# Substitutions in a minibinder against a phage tail assembly protein

The target is a phage tail assembly protein from Enterobacterales.

Target sequence: MSKEELQTELQAENQNTGVAVDGGVTGDNVVTLIAPITRGDMVINTVTITDAMRHPGALRGLKLFEVMQGDVNSLIKLLPRVTSPMLTEADVYAMDSSDFSALSIQVVNFFAR

Starting binder sequence: SALRELARMSPEARIRFHLRMARRYPHRRRDFVQFAERVRIFSGYGASPEERRANIREYIRNNPDLRRFLERNYPEFLRELQ

In silico complex, binder last:
Amino acid sequence: MSKEELQTELQAENQNTGVAVDGGVTGDNVVTLIAPITRGDMVINTVTITDAMRHPGALRGLKLFEVMQGDVNSLIKLLPRVTSPMLTEADVYAMDSSDFSALSIQVVNFFAR
Amino acid sequence: SALRELARMSPEARIRFHLRMARRYPHRRRDFVQFAERVRIFSGYGASPEERRANIREYIRNNPDLRRFLERNYPEFLRELQ
């Protein structure tokens, strides 16, 4: 598929977002997980991105450009620093990829607030 | 794991993945489409280097809280875009 065709698809999808149904993101910073995370007796159904994102050291050891691109390796390291309940790297590696992407979106959106 | 597969994807593959997720999970459609667009802008997929920088500058211009955060904490990133 050509790059032009993909850009056209993306633009068409952006035009259609205005009628999106409410989903797992109900607050500014909150994601309801499609696949809840189990850690011992604890079950995590929702994850909040915290104000730790605004701390100047939030991205220590990470490159902003990679975080903004949605680089998976960077976000795996960032999410434990900025989630409540705190997600471990193991939790992040095991989570559903759509949940991972939803959390990554909220992390980057936090910068834009 | 599924995340290791995602980490190996090209920018094109990541854009397509998120567009498929938008269709599969309509309740997250806006988020997935926005993420696909962010991947396109910051990876430069389909853009010349000059177009990529211009698109990133426009993204930051449209997000004043992000611009302020970058000015305060990551001014080198902004210098690279000029």

All structures and binding effects described here are computed predictions rather than measurements.

1. The first mutant is L3A/F69V. Binder L3, in helix 1, rests against target V92, Y93, S97 and F100, and binder F69, in helix 5, against target R54 and F111. Applied to the starting sequence, the pair is predicted to be binding-neutral. A3 keeps only target Y93 and V69 only target F111, though new contacts elsewhere may compensate. The start remains the parent sequence, the best design so far, from which the next mutant is made.

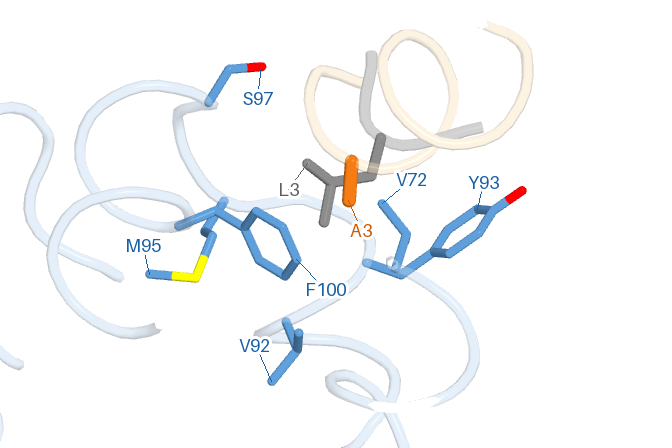
L3A beside target V92, Y93, S97 and F100, with the old side chain gray, the new one orange and target residues blue. Each close-up shows one of several predicted models, with close polar atoms joined by dashes; only those that persist from model to model count as bonds in the text.

2. In S1F/L3F/R30N, the binder's terminal S1 only grazes target Y93, L3 occupies the patch around target F100, and R30, in helix 3, meets target T17. The likely effect is weaker predicted binding. F1 reaches target A94 and M95, F3 adds target V72 and I76, and N30 stays on target T17. The binder also loses distant contacts with target P56 and A112, which may outweigh these gains. None of the three is kept.

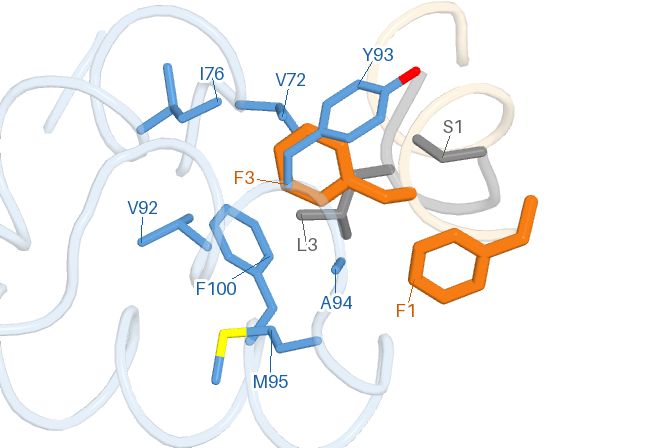
L3F and S1F with target V72, I76, Y93, A94, M95 and F100.

3. R29H/R52E/L66Y alters helices 3, 4 and 5. Binder R29 forms a salt bridge with target E13, R52 lies on target F65, and L66 holds target F111 through packing and a backbone hydrogen bond. If you make these substitutions, predicted binding goes down. H29 offers E13 only a hydrogen bond, E52 leaves the interface, and Y66 adds target M68 and A112 but loses the backbone bond. Any of these losses could be responsible, and the parent sequence stands.

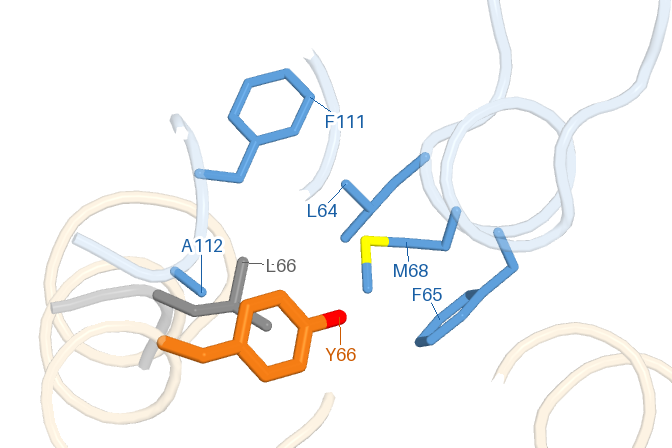
L66Y among target L64, F65, M68, F111 and A112.

4. In Q34K/D65R/L66F, binder Q34 in helix 3 brushes target N109, while D65 and L66 in helix 5 meet target R113 and F111. This mutant's computed affinity is higher than that of the parent sequence. F66 preserves the backbone bond to F111 and spreads over target L64, M68 and A112, R65 hydrogen-bonds to the backbone of R113, and K34 has no lasting partner. A phenyl ring plausibly suits this nonpolar patch, though its contribution is not isolated. All three carry forward.

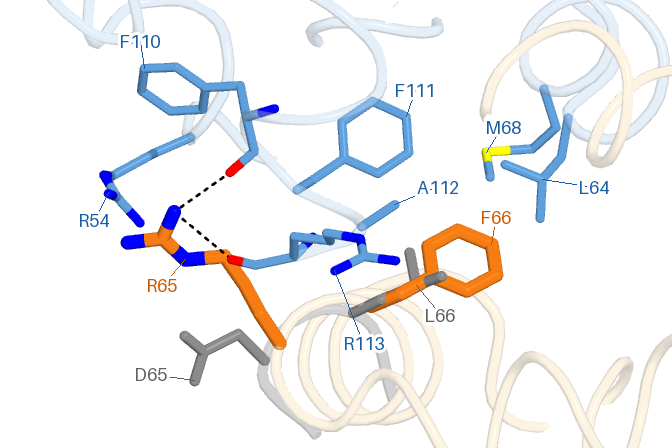
L66F and D65R with target L64, M68, F111, A112 and R113.

5. F32Y/F69W changes two binder aromatics: F32 in helix 3, against target S101 and I105, and F69, now against target L59 and F111. In a word, the prediction is neutral. W69 adds target P56 and L64 and a hydrogen bond to the backbone of target R54, whereas Y32 loses I105 and binder F66 loses L64. Gains and losses may cancel, and the parent sequence is unchanged.

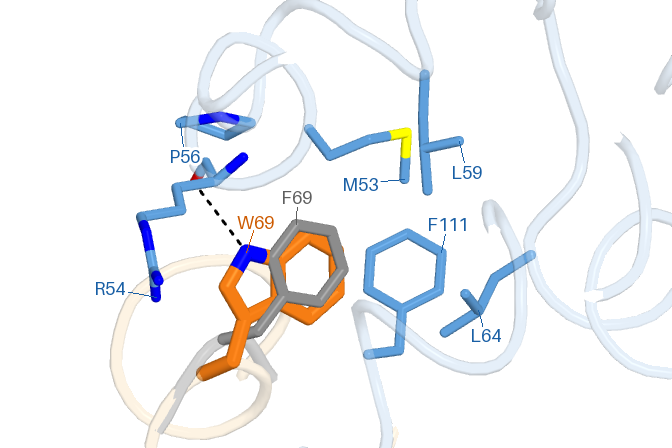
F69W with target R54, P56, L59, L64 and F111.

6. Y25T/D31Y replaces binder Y25, a loop residue lying on target I34 and S98, and D31, which meets target I105 from helix 3. Adding the pair is expected to make binding weaker. T25 hardly reaches S98, Y31 finds no partner beyond I105, and binder R14 loses its hydrogen bond to target Q69. Uncovering the hydrophobic I34 is one plausible cost. The pair is dropped.

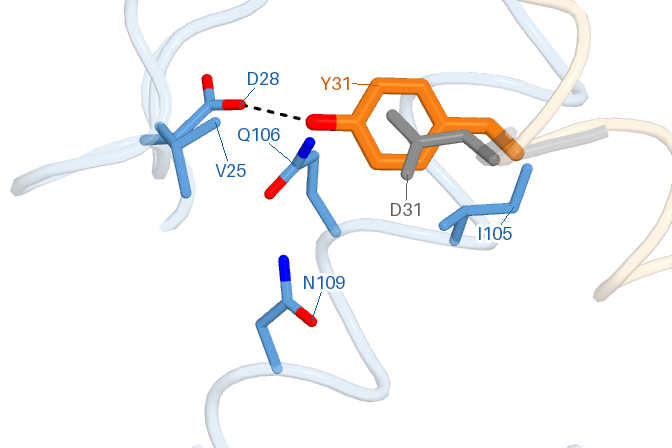
D31Y near target I105, Q106 and N109.

7. A36W/E37V changes neighbors in binder helix 3. Both skim target L10, and E37 also skims target N14. Applied to the parent sequence, the pair disfavors binding in the model. W36 settles on L10 and V37 has no stable contact, while the salt bridge from binder R23 to target E9 and the bond from binder R14 to target Q69 disappear. The bulky indole may displace nearby helix 2. Neither substitution is retained.

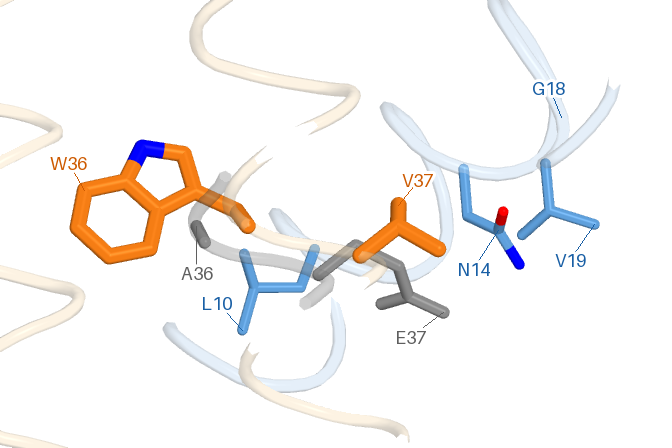
E37V and A36W with target L10, N14, G18 and V19.

8. In F35L/F69W, binder F35 in helix 3 spans target Q69, G70, S104, I105 and V108, and F69 touches target L59 and F111. The likely effect is stronger predicted binding. L35 keeps only I105 and W69 adds target L64, so the contacts do not readily explain the gain. Since F69W was part of neutral mutant 5, a better fit of the smaller residue at 35 is possible but unproven. This mutant becomes the parent sequence.

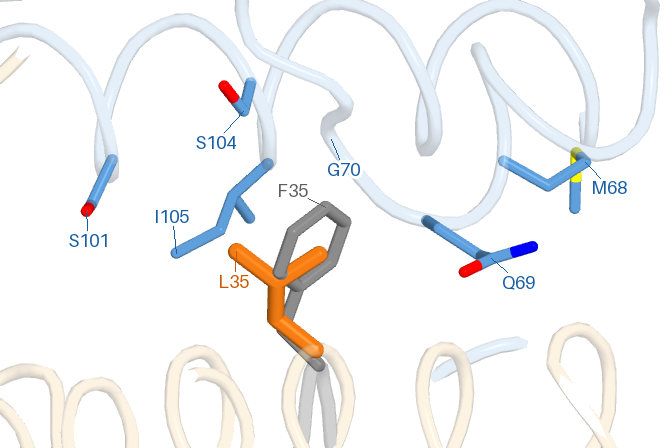
F35L with target Q69, G70, S104 and I105, the old binder overlaid on the new pose.

9. L3E/D31S replaces binder L3, now on target Y93, S97 and F100, and D31, on target I105. If you make both, predicted binding goes down sharply. E3 hydrogen-bonds to the S97 backbone but sits among target V72, Y93, M95 and F100, and S31 trades I105 for hydrogen bonds to target D22. Stripping water from a carboxylate in such a nonpolar site is probably costly, although D31S may share the blame. Both are discarded.

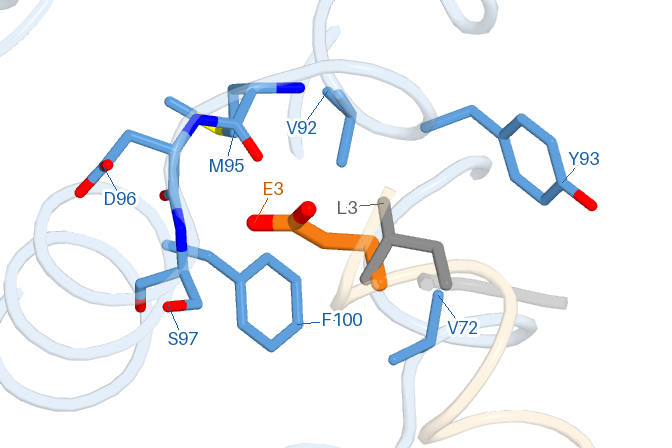
L3E among target V72, Y93, M95, S97 and F100, the old binder overlaid on the new pose.

10. In F32Y/N63R, binder F32 contacts target S101 and I105, while N63, in the loop before helix 5, has no regular partner. The mutant's affinity appears lower in the model than that of the parent sequence. Y32 exchanges I105 for packing and a backbone hydrogen bond at target S98, and R63 remains unengaged. These contacts leave the decline unexplained, and the parent sequence stays.

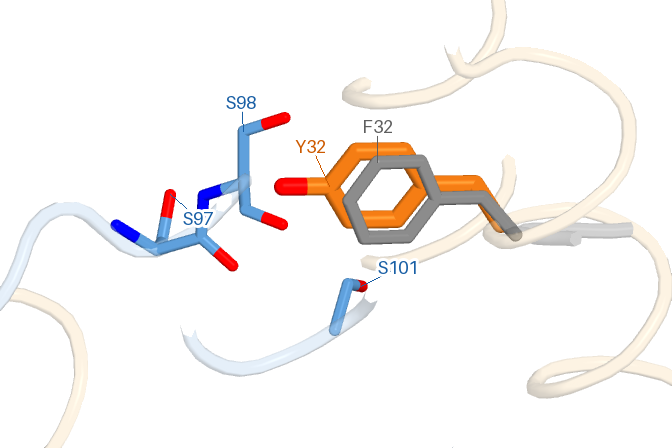
F32Y with target S97, S98 and S101, the old binder overlaid on the new pose.

11. K34Q/R65N restores glutamine at binder position 34, where lysine makes no consistent contact, and replaces R65, which now leans on target A112. The predicted result, in a word, is neutral. Q34 grazes target I105, and N65 keeps A112 and hydrogen-bonds to its backbone. Neither positive charge seems essential, which hints that mutant 4 gained from L66F or from removing D65. The parent sequence keeps K34 and R65.

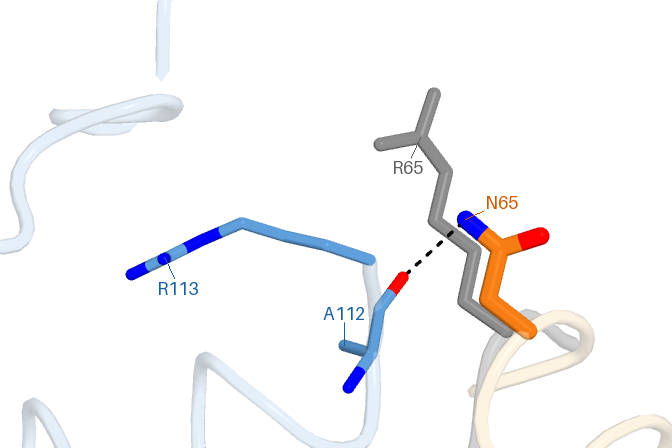
R65N beside target A112 and R113, the old binder overlaid on the new pose.

12. R4W/F66K changes binder R4, on target Y93 from helix 1, and F66, on target M68 and F111. Adding these should, by prediction, weaken binding. W4 still meets Y93, but K66 abandons both hydrophobic partners and touches only target A112. A charged side chain is probably a poor replacement for the ring here, although R4W is not tested separately. The pair is set aside.

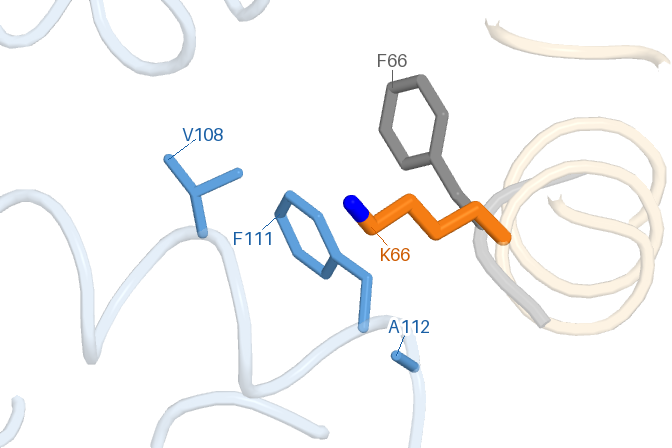
F66K with target V108, F111 and A112, the old binder overlaid on the new pose.

13. In L3V/F42Y/R65S, binder L3 touches target Y93, S97 and F100, F42 in helix 3 covers target F65, M68 and Q69, and R65 meets target A112. Applied to the parent sequence, the set strongly disfavors predicted binding. V3 swaps S97 for target I76, Y42 loses target F65, and S65 is nearly out of contact. Binder R14 and V39 also release target Q69. The added hydroxyl may unsettle the packing there, but the three effects cannot be separated. None carries forward.

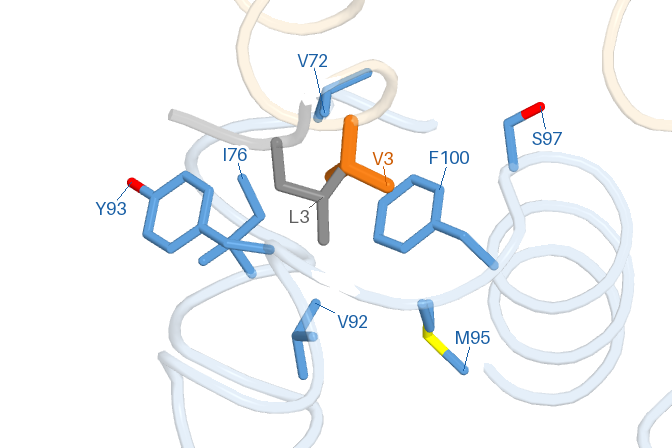
L3V among target I76, Y93, S97 and F100.

14. S43N/N63D involves two peripheral binder residues: S43 in helix 3 just reaches target Q69, and N63 has no steady partner. The likely effect is that modelled binding gets weaker. N43 remains marginal and D63 only brushes target A112, so the contacts offer no clear cause. The parent sequence is retained.

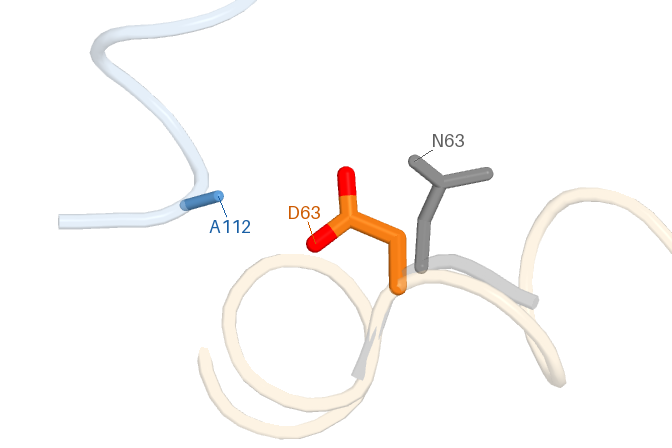
N63D near target A112, the old binder overlaid on the new pose.

15. L35R/E37K places two basic residues in binder helix 3, where L35 touches target I105 and E37 currently has no firm contact. If you make this change, computed binding drops steeply. R35 still lies against I105, K37 hydrogen-bonds to target N14, and binder V39 loses target Q69. A large charged group may fit badly at a site that accepts phenylalanine and leucine, and the charge reversal at 37 may also matter. Neither is kept.

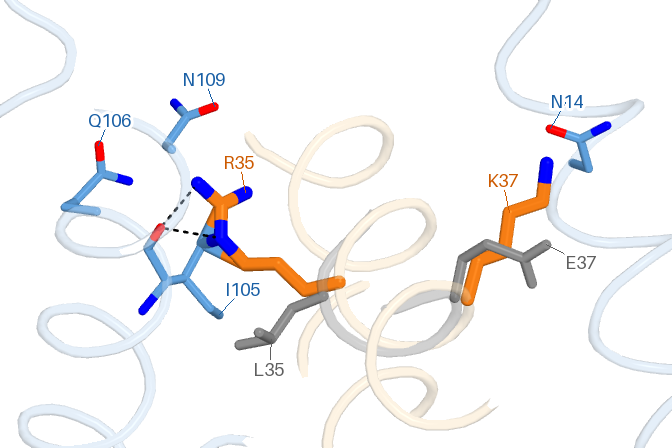
L35R and E37K with target N14, I105, Q106 and N109, the old binder overlaid on the new pose.

16. F17M/E37Y replaces binder F17, which contacts target S97 from helix 2, and the unpartnered E37. Compared with the parent sequence, this mutant has lower predicted affinity. M17 loses hold of the target, while Y37 gains target N14 and V19. The new packing apparently fails to make up for losing the phenyl ring or the glutamate, and the parent sequence stands.

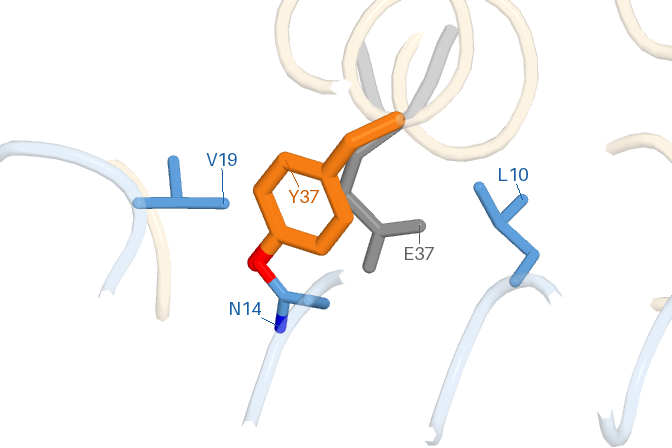
E37Y with target L10, N14 and V19, the old binder overlaid on the new pose.

17. In M21L/F32Y, binder M21 in helix 2 lies on target S98, and F32 on target S101 and I105. In a word, the prediction is better. L21 keeps S98, Y32 hydrogen-bonds to the S98 backbone, and binder R4 and H18 gain hydrogen bonds to target Y93 and S101, respectively. Y32 made the same bond in mutant 10, which fared worse, so any benefit seems to depend on context, perhaps on L21 sharing its site. Both join the parent sequence.

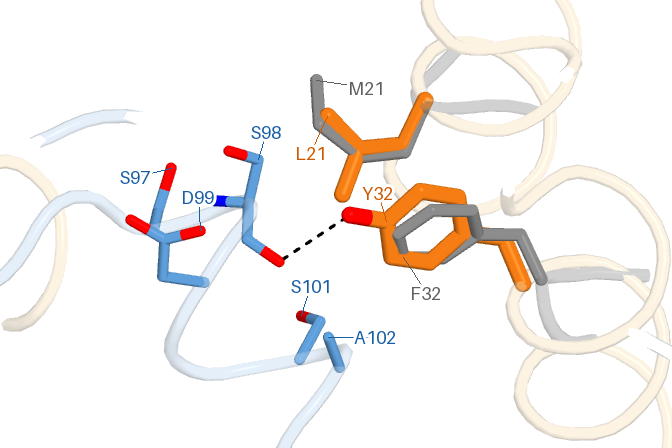
F32Y and M21L with target S98, S101 and A102, the old binder overlaid on the new pose.

18. E37R/N73H changes binder E37, lightly touching target L10 and N14, and N73, which meets target P56 from helix 5. Adding the pair is expected to make binding no different. R37 rests on N14 and H73 on P56, so the new residues may simply fill similar roles at the edge of the interface. The parent sequence does not change.

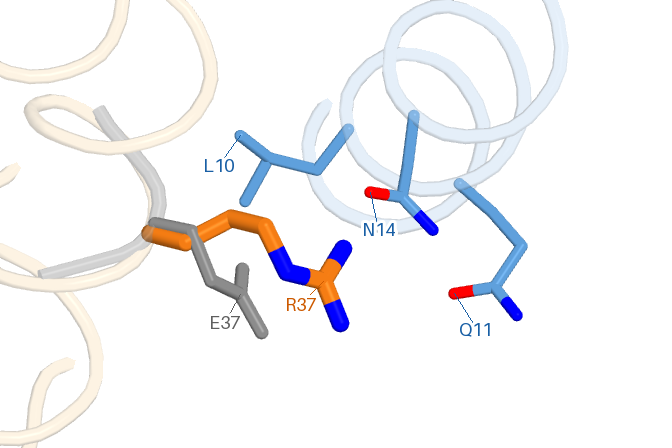
E37R beside target L10, Q11 and N14.

19. In E12R/R38L, binder E12 in helix 2 grazes target M1 and L6, and R38 in helix 3 lies against target M68 and V108. Applied to the parent sequence, the pair favors predicted binding. R12 packs against M1 and L6 and hydrogen-bonds to the M1 backbone. L38 keeps V108, and binder D31, Y32 and K34 gain target Q106, A102 and I105, respectively. Arginine's longer reach at 12 and the removal of charge beside a nonpolar surface at 38 could each help. Both are kept.

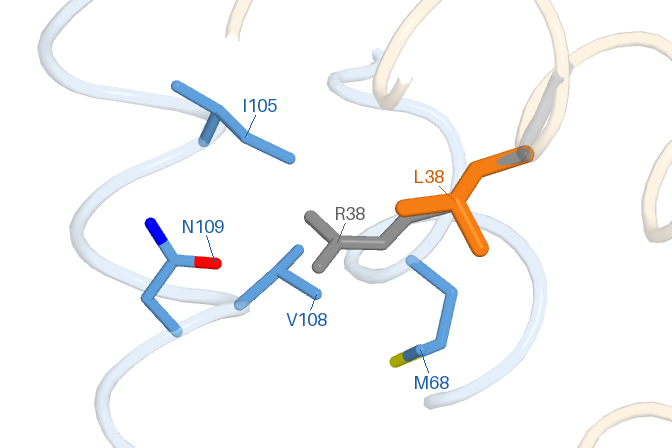
R38L with target M68, I105, V108 and N109.

Mutant 19 is the best design overall. It carries E12R/M21L/F32Y/Q34K/F35L/R38L/D65R/L66F/F69W and is predicted to bind far better than the start, with a confidently modelled interface.

Final binder sequence: SALRELARMSPRARIRFHLRLARRYPHRRRDYVKLAELVRIFSGYGASPEERRANIREYIRNNPRFRRWLERNYPEFLRELQ

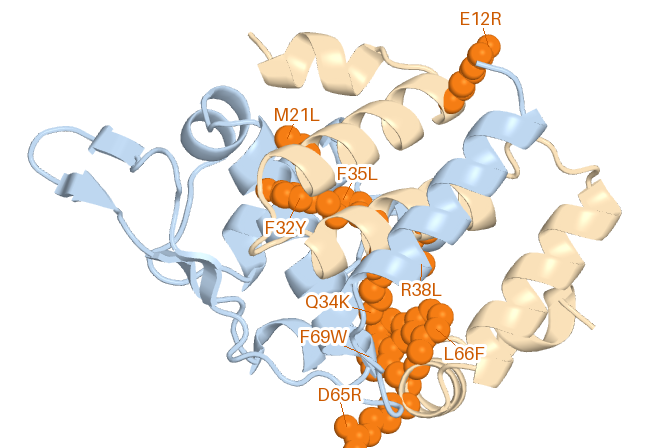
The final complex, with the target pale blue, the binder pale orange and side chains that differ from the start as orange spheres.

The predictions favor a binder that covers the target's hydrophobic patches with nonpolar side chains. Binder L3 sits on target V72, Y93 and F100, the binder aromatics F42, F66 and W69 cover target L64, F65, M68 and F111, and binder Y25 covers target I34. Leucine serves at binder positions 21, 35 and 38, so more bulk is not always needed. Polar interactions surround this packing: binder R23, R28 and R29 pair with the target's acidic E9, E13 and D99, while binder R12 and Y32 donate hydrogen bonds to the target backbone at M1 and S98.

The predictions disfavor mutants that put charge at binder positions 3, 35 or 66, put tyrosine at 42 or 66, or shorten Y25 or R29. No mutant that replaces binder E37 improves predicted binding, even when it adds contacts. Because every mutant combines substitutions, these preferences are inferred from combinations and are less certain for any single position.